Client: The target is a DprA winged helix domain-containing protein from Flavobacteriia.

Target sequence: MLNPNLTAQEQSVLKAVQAEHLTSFEILKKVEDVSMILSLYNILDQLNNKGVIKSYMKQDLKYHYAA

Starting nanobody, numbered sequentially along the chain: QVQLQESGGGLVQPGSSLRLSCAASGFTFGSNGMHWVRQAPGKGPEWVSIIWAVGGETNYATSVKGRFSISRDNPSKTLYLQMNSLRPEDSAVYYCARDLYGRGGGGGGGKYFDYRGQGTQVTVSS

Computed backbone of the complex, before any changes:
Amino acid sequence: MLNPNLTAQEQSVLKAVQAEHLTSFEILKKVEDVSMILSLYNILDQLNNKGVIKSYMKQDLKYHYAA
Amino acid sequence: QVQLQESGGGLVQPGSSLRLSCAASGFTFGSNGMHWVRQAPGKGPEWVSIIWAVGGETNYATSVKGRFSISRDNPSKTLYLQMNSLRPEDSAVYYCARDLYGRGGGGGGGKYFDYRGQGTQVTVSS
């Protein structure tokens, strides 16, 4: 469980948040192989469950970043 | 307490347009992303659209993209769904919902939005 297997979409999302902390909207704009917000939410949940991303709240917005 | 009240539904013919409204109270409307979700008889809920709080950006389910437009008016605390080129398969009870994920919800719980209204019935039939 400490050795996560990432799908192609999960890899794309993780790569987007390695350089900067992003909201879900910003990620959706950057990641071409994810087009719908609910799909992105599921990917973010999976990445968080795998321990490869984390999040925090700032000014009522949730930001995601690579752990 | 969070309250959401949908209106604007009706019985219309295919190809018609309708505009749904959602009156919100009990939370800071302008700080929340908002969704439309619909449920047809005998089926599970189907996500329709989101409008984010910041910037007013939008995203749509493939089945409605190009026909439906979500918008909001923060001073009146009202969410809208403009539905054009309506089809029989758009018939459903439509609910508005507050986004939970962008406000610290989600994260393994599987719930990304919260709807509480009675909904408004849209029926598209000849």

Consultant: Every structure and outcome here is a computed prediction, and none is confirmed by experiment.

Client: What does Asn59→Ser/Tyr101→Phe/Phe113→Met do to the nanobody?

Consultant: Asn59 touches target Leu28 and hydrogen-bonds to the backbone of target Ser35 and Ile37. Tyr101 contacts target Tyr41, Leu44, Lys62 and His64 and bonds to Asp45, while Phe113 meets target Leu38. Predicted affinity decreases, and no reliable pose emerges. Lost hydrogen bonds may contribute, but the three effects cannot be separated.

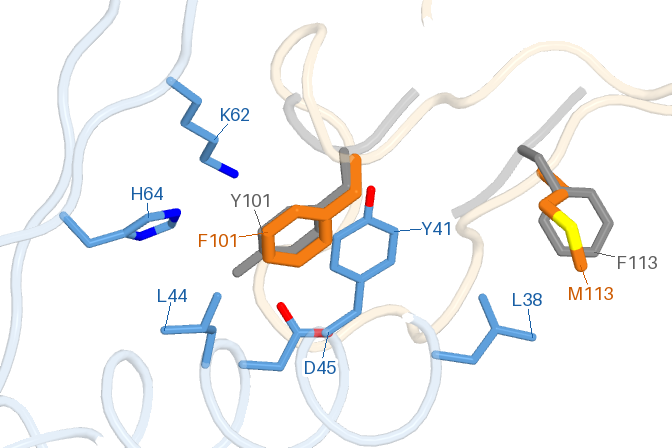
Tyr101→Phe/Phe113→Met near target Leu38, Tyr41 and Asp45, with old side chains gray, new ones orange and target residues blue. The close-ups each come from a single predicted structure, whose polar contacts are dashed; the text counts only contacts that most of the models share.

Client: And Gly104→Arg?

Consultant: This CDR3 glycine only grazes target Met57 and Lys62. The mutation scores above the start and becomes the running best. Arginine lies against target Met57, so its long side chain probably supplies packing that glycine cannot. Backbone bonds to target Lys62 also shift from binder Gly105 to Tyr101 and Gly106.

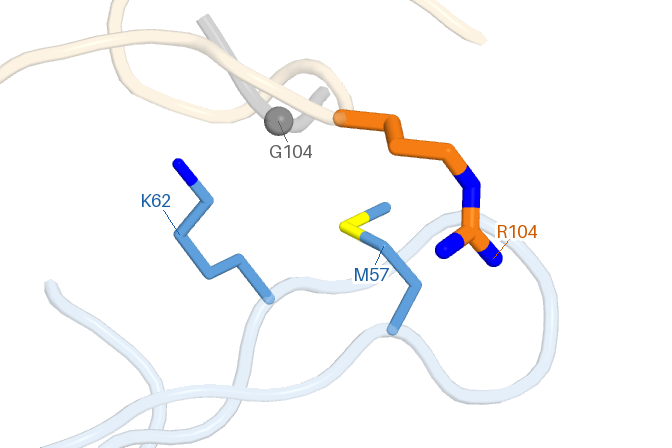
Gly104→Arg beside target Met57 and Lys62.

Client: What about Asp99→Phe/Gly102→Val/Gly107→Ser?

Consultant: In CDR3, Asp99 touches and hydrogen-bonds to target Tyr41. Gly102 brushes target Met57 and Lys62, and Gly107 target Asp45. The predicted loss is large, with no dependable placement. Removing the bond or stiffening the loop could be responsible.

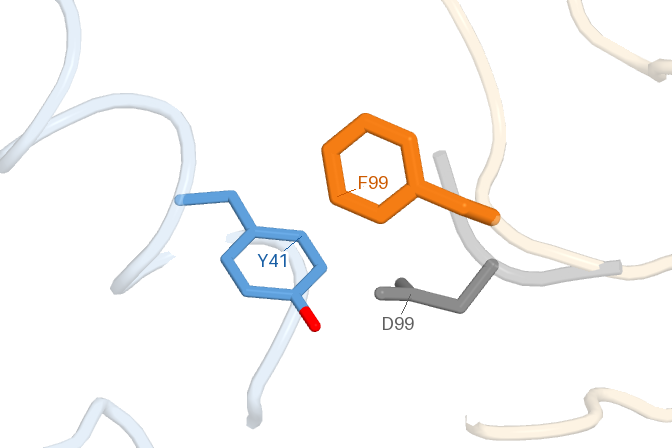
Asp99→Phe overlaid on the earlier pose, with target Tyr41.

Client: How does Gly102→Leu fare?

Consultant: Replacing that glycine, with its faint contacts to target Met57 and Lys62, scores far below the running best. Leucine reaches target Tyr41 and binder Tyr101 gains target His64, while binder Val54 loses target Leu61. These contacts do not explain so large a drop.

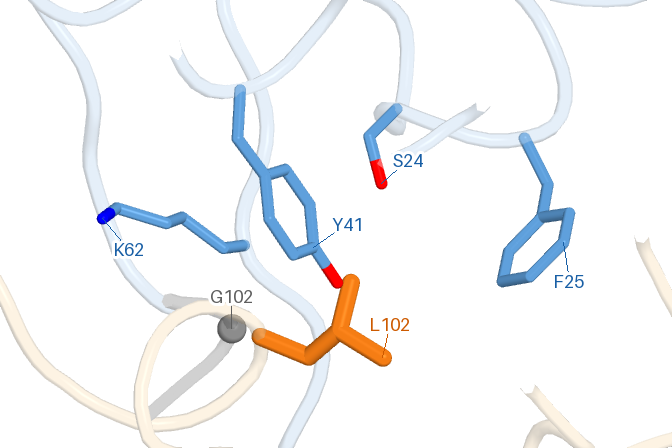
Gly102→Leu among target Ser24, Phe25, Tyr41 and Lys62.

Client: And Asp99→Phe alone?

Consultant: This step isolates the aspartate that bonds to target Tyr41. Predicted affinity decreases sharply, and the pose is uncertain. A bulky phenyl ring probably cannot replace a small carboxylate as a partner for that tyrosine.

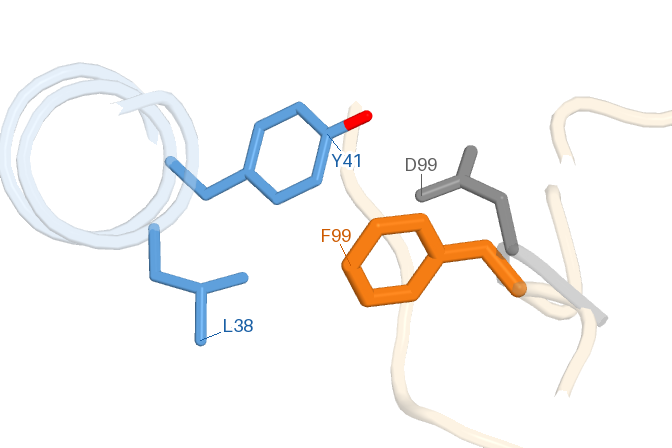
Asp99→Phe overlaid on the earlier pose, with target Leu38 and Tyr41.

Client: What happens with Trp52→Ile/Tyr101→Val/Arg103→Trp?

Consultant: Trp52 in CDR2 rests on target Phe25 and Ile37, and Tyr101 on target Tyr41 and Leu44. Binder Tyr101 and Arg103 both make backbone bonds to target Lys62. The variant is predicted to bind much worse and cannot be placed reliably. Losing two aromatic surfaces is a plausible cause.

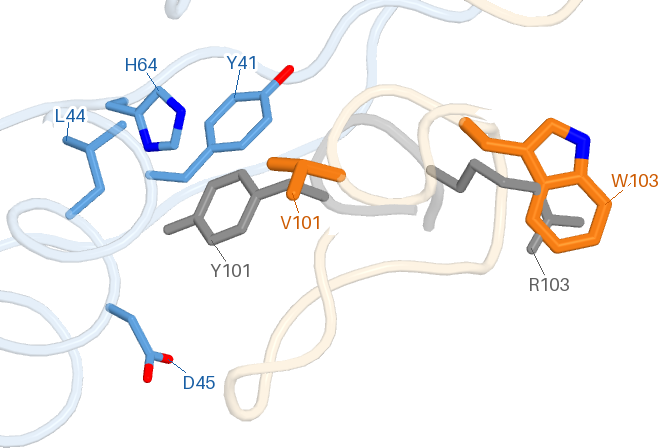
Tyr101→Val/Arg103→Trp with target Tyr41, Leu44, Asp45 and His64.

Client: And Gly55→Asn/Tyr101→Leu/Lys111→Gly?

Consultant: Of these, only Tyr101 has steady contacts, with target Tyr41, Leu44 and Lys62. The result is a large predicted loss without a trustworthy pose. Suspicion falls on the missing ring, though the other mutations could alter loop shape.

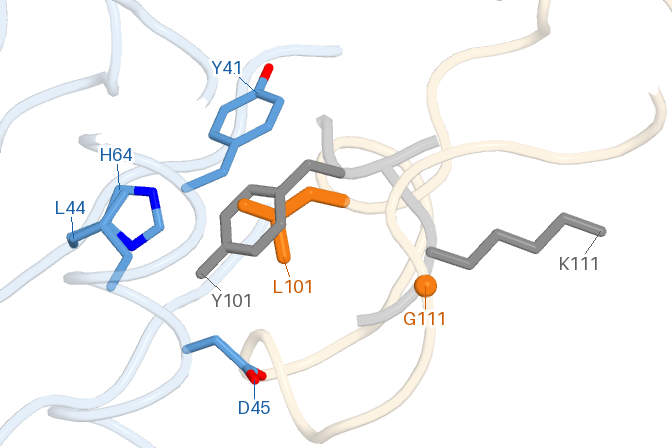
Tyr101→Leu/Lys111→Gly with target Tyr41, Leu44, Asp45 and His64.

Client: What does Gly33→Ala/Glu57→Val/Arg103→Ile give?

Consultant: Gly33 in CDR1 has no lasting contact, Glu57 in CDR2 leans on target Phe25, and Arg103 has its backbone bond to target Lys62. Predicted affinity increases, so all three mutations join the running best. Ala33 still makes no steady contact, Val57 keeps target Phe25, and Ile103 only skims target Met57 and Lys62. Binder Tyr112 loses its packing against target Asn42. Nothing in these contacts accounts for the gain.

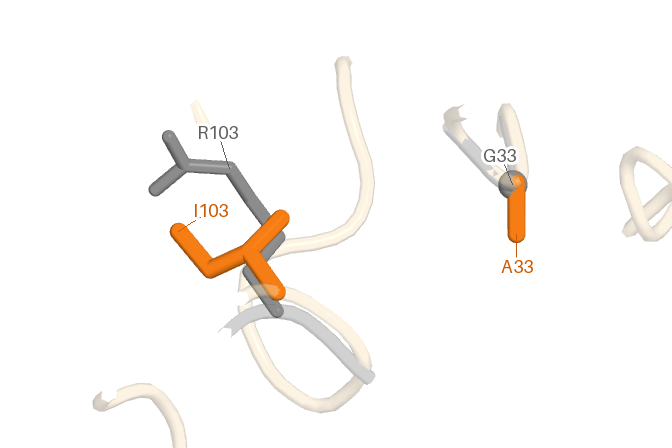
Arg103→Ile/Gly33→Ala, with no target residue close enough to draw.

Client: How about Tyr101→Ile?

Consultant: The tyrosine now sits against target Tyr41, Leu44 and Lys62, with a backbone bond to Lys62 and a hydrogen bond to target His64. Isoleucine scores far below it, leaving the pose unresolved. This single mutation suggests that hydrophobicity is not enough, and that the site favors a long, flat ring with a polar tip.

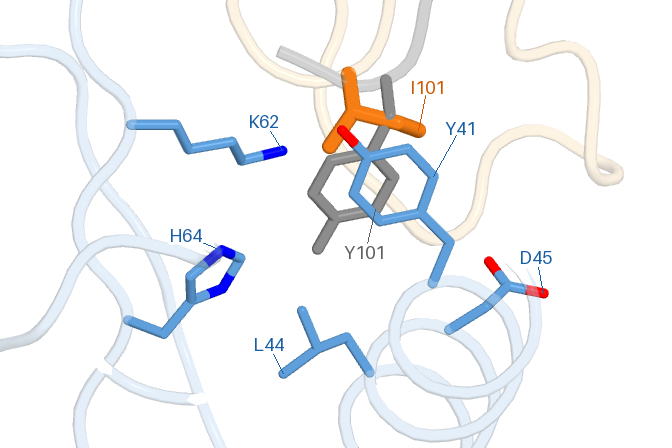
Tyr101→Ile among target Tyr41, Leu44, Lys62 and His64.

Client: And Asp99→Lys/Gly110→Ser/Tyr112→Glu?

Consultant: Asp99 bonds to target Tyr41, and Gly110 grazes target Asp45. Tyr112, also in CDR3, covers target Leu38, Tyr41 and Asp45 and bonds to Asn42 and Asp45. Predicted affinity decreases steeply, and no convincing complex forms. Reversing the charge at binder position 99 could hurt, as could putting a carboxylate near target Asp45.

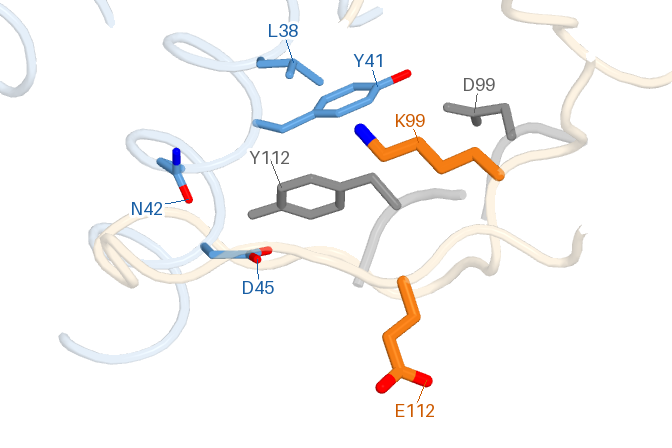
Tyr112→Glu/Asp99→Lys overlaid on the earlier pose, with target Leu38, Tyr41, Asn42 and Asp45.

Client: What does Phe113→Ile do?

Consultant: This CDR3 ring presses against target Leu38. The mutant is predicted to bind worse. Isoleucine hardly reaches that leucine, so the likely cost is hydrophobic contact, even though binder Tyr112 regains packing with target Asn42.

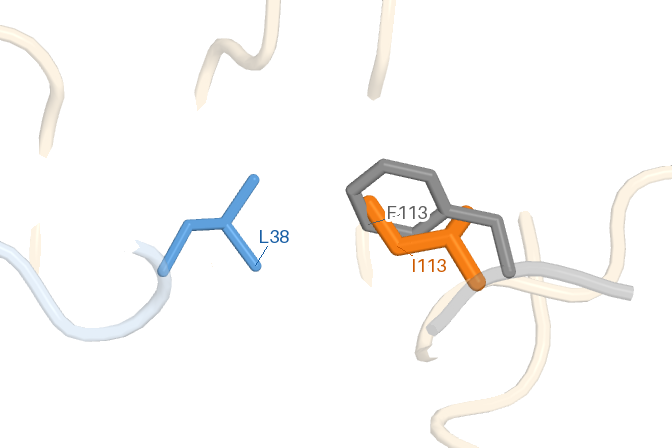
Phe113→Ile beside target Leu38.

Client: And Val57→Glu/Tyr101→Phe/Gly110→Asp?

Consultant: Val57 touches target Phe25, Tyr101 bonds to target His64 alongside its ring contacts, and Gly110 brushes target Asp45. This step brings a predicted loss. Glu57 retains target Phe25, Phe101 touches target Tyr41, Leu44 and His64 without the His64 bond, and Asp110 has no steady partner. Binder Ser31, Val54 and Gly106 lose their links to target Asp60, Leu61 and Lys62, respectively. The missing hydroxyl or repulsion from target Asp45 may be involved.

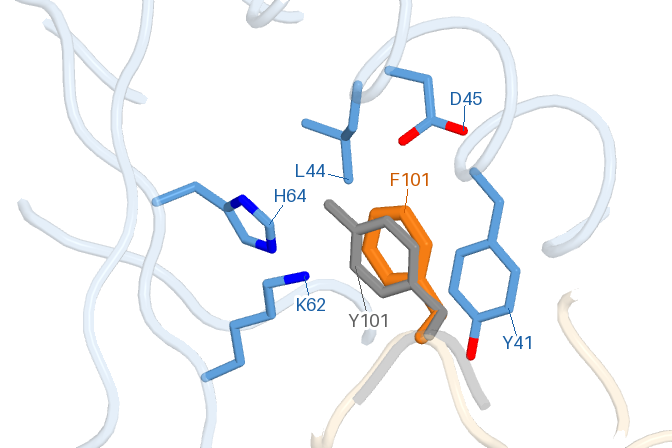
Tyr101→Phe among target Tyr41, Leu44, Asp45 and His64.

Client: What about Asn32→Glu/Val57→Glu/Gly102→Leu?

Consultant: Asn32 in CDR1 has no stable contact, Val57 meets target Phe25, and Gly102 skims target Met57 and Lys62. The combination gives a predicted gain and becomes the running best. Glu32 has no steady partner, Glu57 keeps target Phe25, and Leu102 rests on target Tyr41. Binder Tyr112 adds packing against target Asn42, while binder Ser31 loses its bond to target Asp60. The same leucine alone causes a large predicted loss in the earlier background, so its effect seems to depend on binder positions 32, 33 or 103.

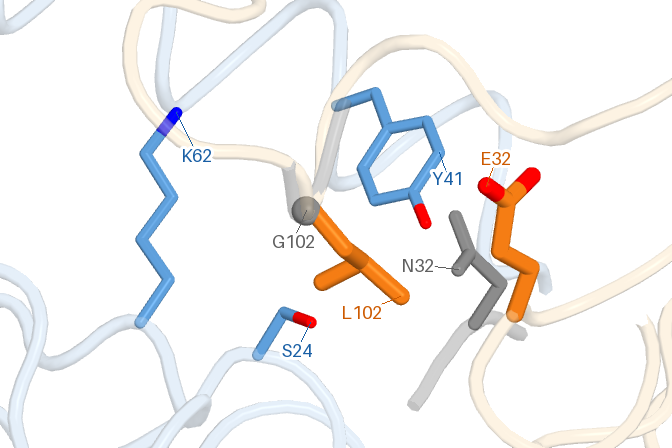
Gly102→Leu/Asn32→Glu with target Ser24, Tyr41 and Lys62.

Client: How does Met34→Ser/Tyr101→Phe/Ile103→Phe fare?

Consultant: Met34 in CDR1 has no regular target contact, Tyr101 still bonds to target His64, and Ile103 grazes target Met57 and Lys62. The variant scores far below the running best. Phe101 keeps the ring packing but lacks that bond, and neither Ser34 nor Phe103 engages the target steadily. Binder Arg104 trades target Met57 for a backbone bond to target Lys62. Besides the lost hydroxyl, shrinking a normally buried methionine might unsettle the nanobody.

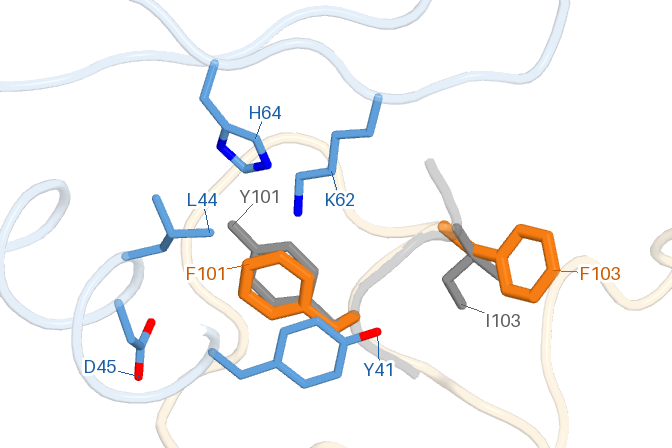
Tyr101→Phe/Ile103→Phe with target Tyr41, Leu44, Lys62 and His64.

Client: And Asp99→Phe/Arg104→Met/Tyr112→Leu?

Consultant: Asp99 bonds to target Tyr41, Arg104 lies on target Met57, and Tyr112 spans target Leu38, Tyr41, Asn42 and Asp45. A large predicted loss follows, with no credible pose. Asp99→Phe is already costly alone, so this step says little about the other two.

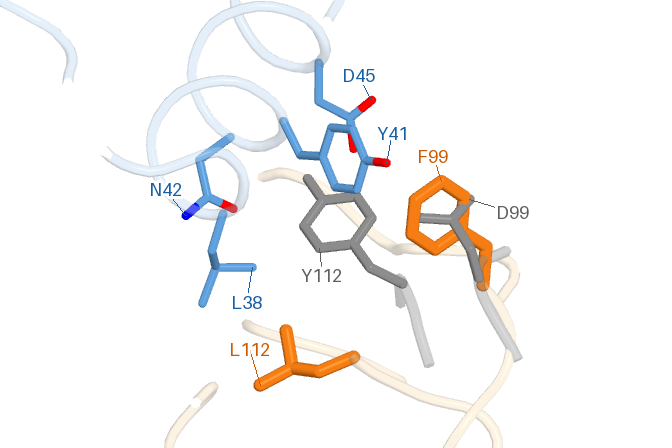
Tyr112→Leu/Asp99→Phe overlaid on the earlier pose, with target Leu38, Tyr41, Asn42 and Asp45.

Client: What happens with His35→Leu?

Consultant: This CDR1 histidine only lightly touches target Tyr41. Predicted affinity decreases greatly. Leucine makes no steady contact, binder Tyr101 and Gly110 lose bonds to target His64 and Asp45, and binder Arg104 again swaps target Met57 for Lys62. The histidine may therefore help hold CDR3 in shape.

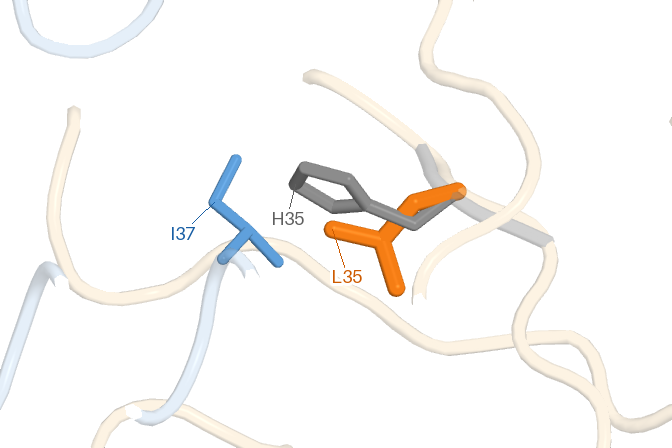
His35→Leu near target Ile37, with the old binder overlaid on the new pose.

Client: And Ile50→Val/Tyr101→Leu/Leu102→Ile?

Consultant: Ile50 in CDR2 contacts target Ile37. Tyr101 and Leu102 both meet target Tyr41, with Tyr101 also reaching target Leu44, Lys62 and His64. The design is predicted to bind far worse, and its placement is unclear. That fits the other aliphatic replacements of Tyr101, although none of these mutations is isolated.

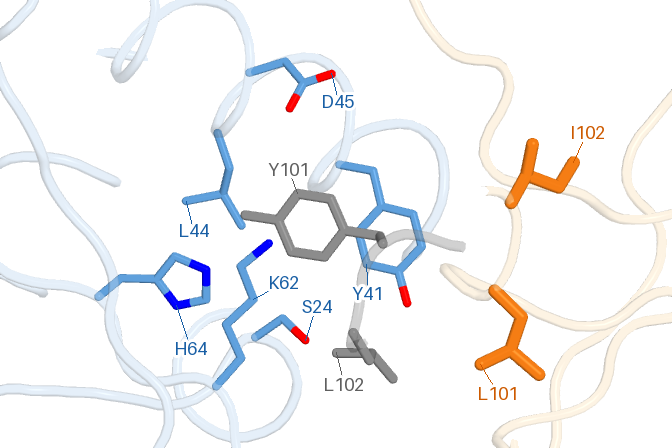
Tyr101→Leu/Leu102→Ile overlaid on the earlier pose, with target Ser24, Tyr41, Leu44 and His64.

Client: What does Asn59→His give?

Consultant: Asn59 in CDR2 touches target Leu28 and bridges the backbone of target Ser35 and Ile37. Histidine scores far below it. The target Leu28 and Ser35 contacts survive, but the Ile37 bond goes, and binder Arg104 shifts from target Met57 to Lys62. Asparagine's amide probably offers a donor and acceptor spacing that the ring cannot match.

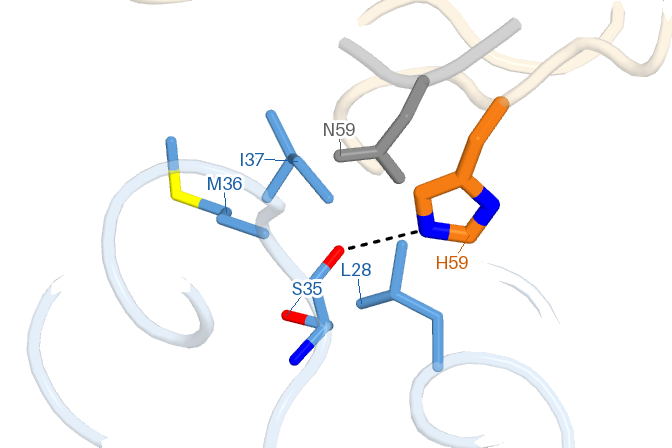
Asn59→His beside target Leu28, Ser35, Met36 and Ile37.

Client: How about Ile50→Phe/Leu102→Gln/Gly108→Thr?

Consultant: Ile50 meets target Ile37, Leu102 meets target Tyr41, and Gly108 makes a backbone bond to target Asp45. Predicted affinity decreases. Gln102 bonds to target Ser24 and Tyr41, Thr108 adds a bond to target Asp45, and binder Gly106 gains one to target Ser55. Binder Phe50 and Asn59 touch target Ile37, but Trp52 loses it, and Arg104 leaves target Met57 for Lys62. The added polar bonds may not repay the disturbed packing.

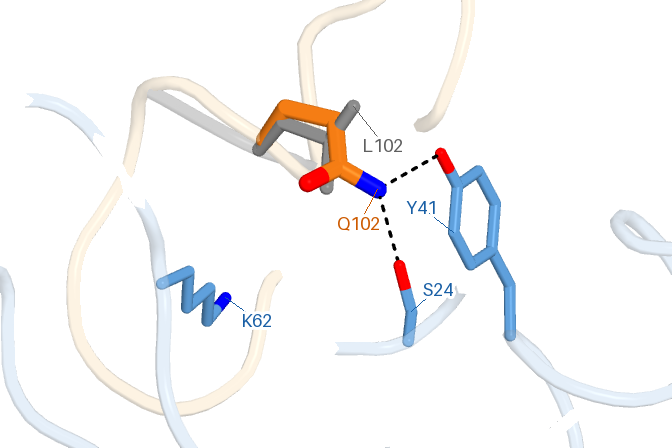
Leu102→Gln with target Ser24, Tyr41 and Lys62.

Client: Which design is best overall?

Consultant: It carries Asn32→Glu/Gly33→Ala/Gly102→Leu/Arg103→Ile/Gly104→Arg, with binder position 57 back at glutamate. It scores far above the start, and its interface is confidently predicted.

Final sequence: QVQLQESGGGLVQPGSSLRLSCAASGFTFGSEAMHWVRQAPGKGPEWVSIIWAVGGETNYATSVKGRFSISRDNPSKTLYLQMNSLRPEDSAVYYCARDLYLIRGGGGGGKYFDYRGQGTQVTVSS

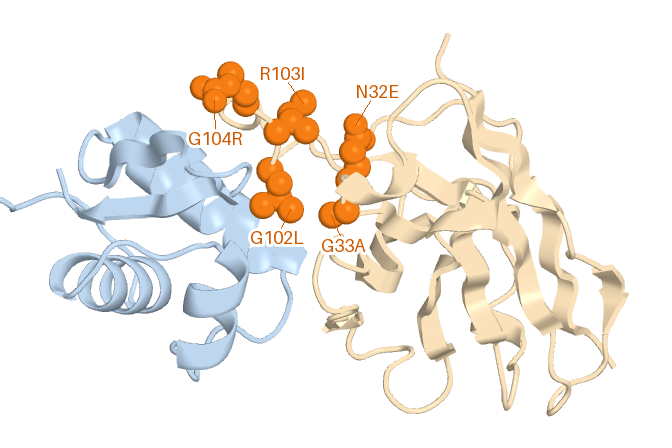
The whole final complex, with the target pale blue, the binder pale orange and side chains that differ from the start as orange spheres.

Client: So what does this target want from a binder?

Consultant: The predictions favor a CDR3 that combines rings and hydrogen bonds along the target helix from Leu38 to Asp45. Single mutations support a small acceptor at binder Asp99, tyrosine at 101 and an aromatic ring at 113. Binder Tyr112 also looks central, though it is only changed alongside other residues. Arginine at 104, reaching target Met57, is the one isolated gain, while leucine at 102 depends on its background.

In CDR2, they favor the Asn59 amide against the target backbone. Binder Ile50, Trp52 and framework Trp47 provide hydrophobic cover for target Phe25 and Met36 to Leu38, although their individual worth is untested. Binder His35 appears worth keeping despite its light contact.

The predictions argue against aliphatic residues at binder position 101 and bulky or positive ones at 99. Phenylalanine at 101 also appears only in combinations with a predicted loss, and extra hydrogen bonds seem a poor trade when existing packing is lost.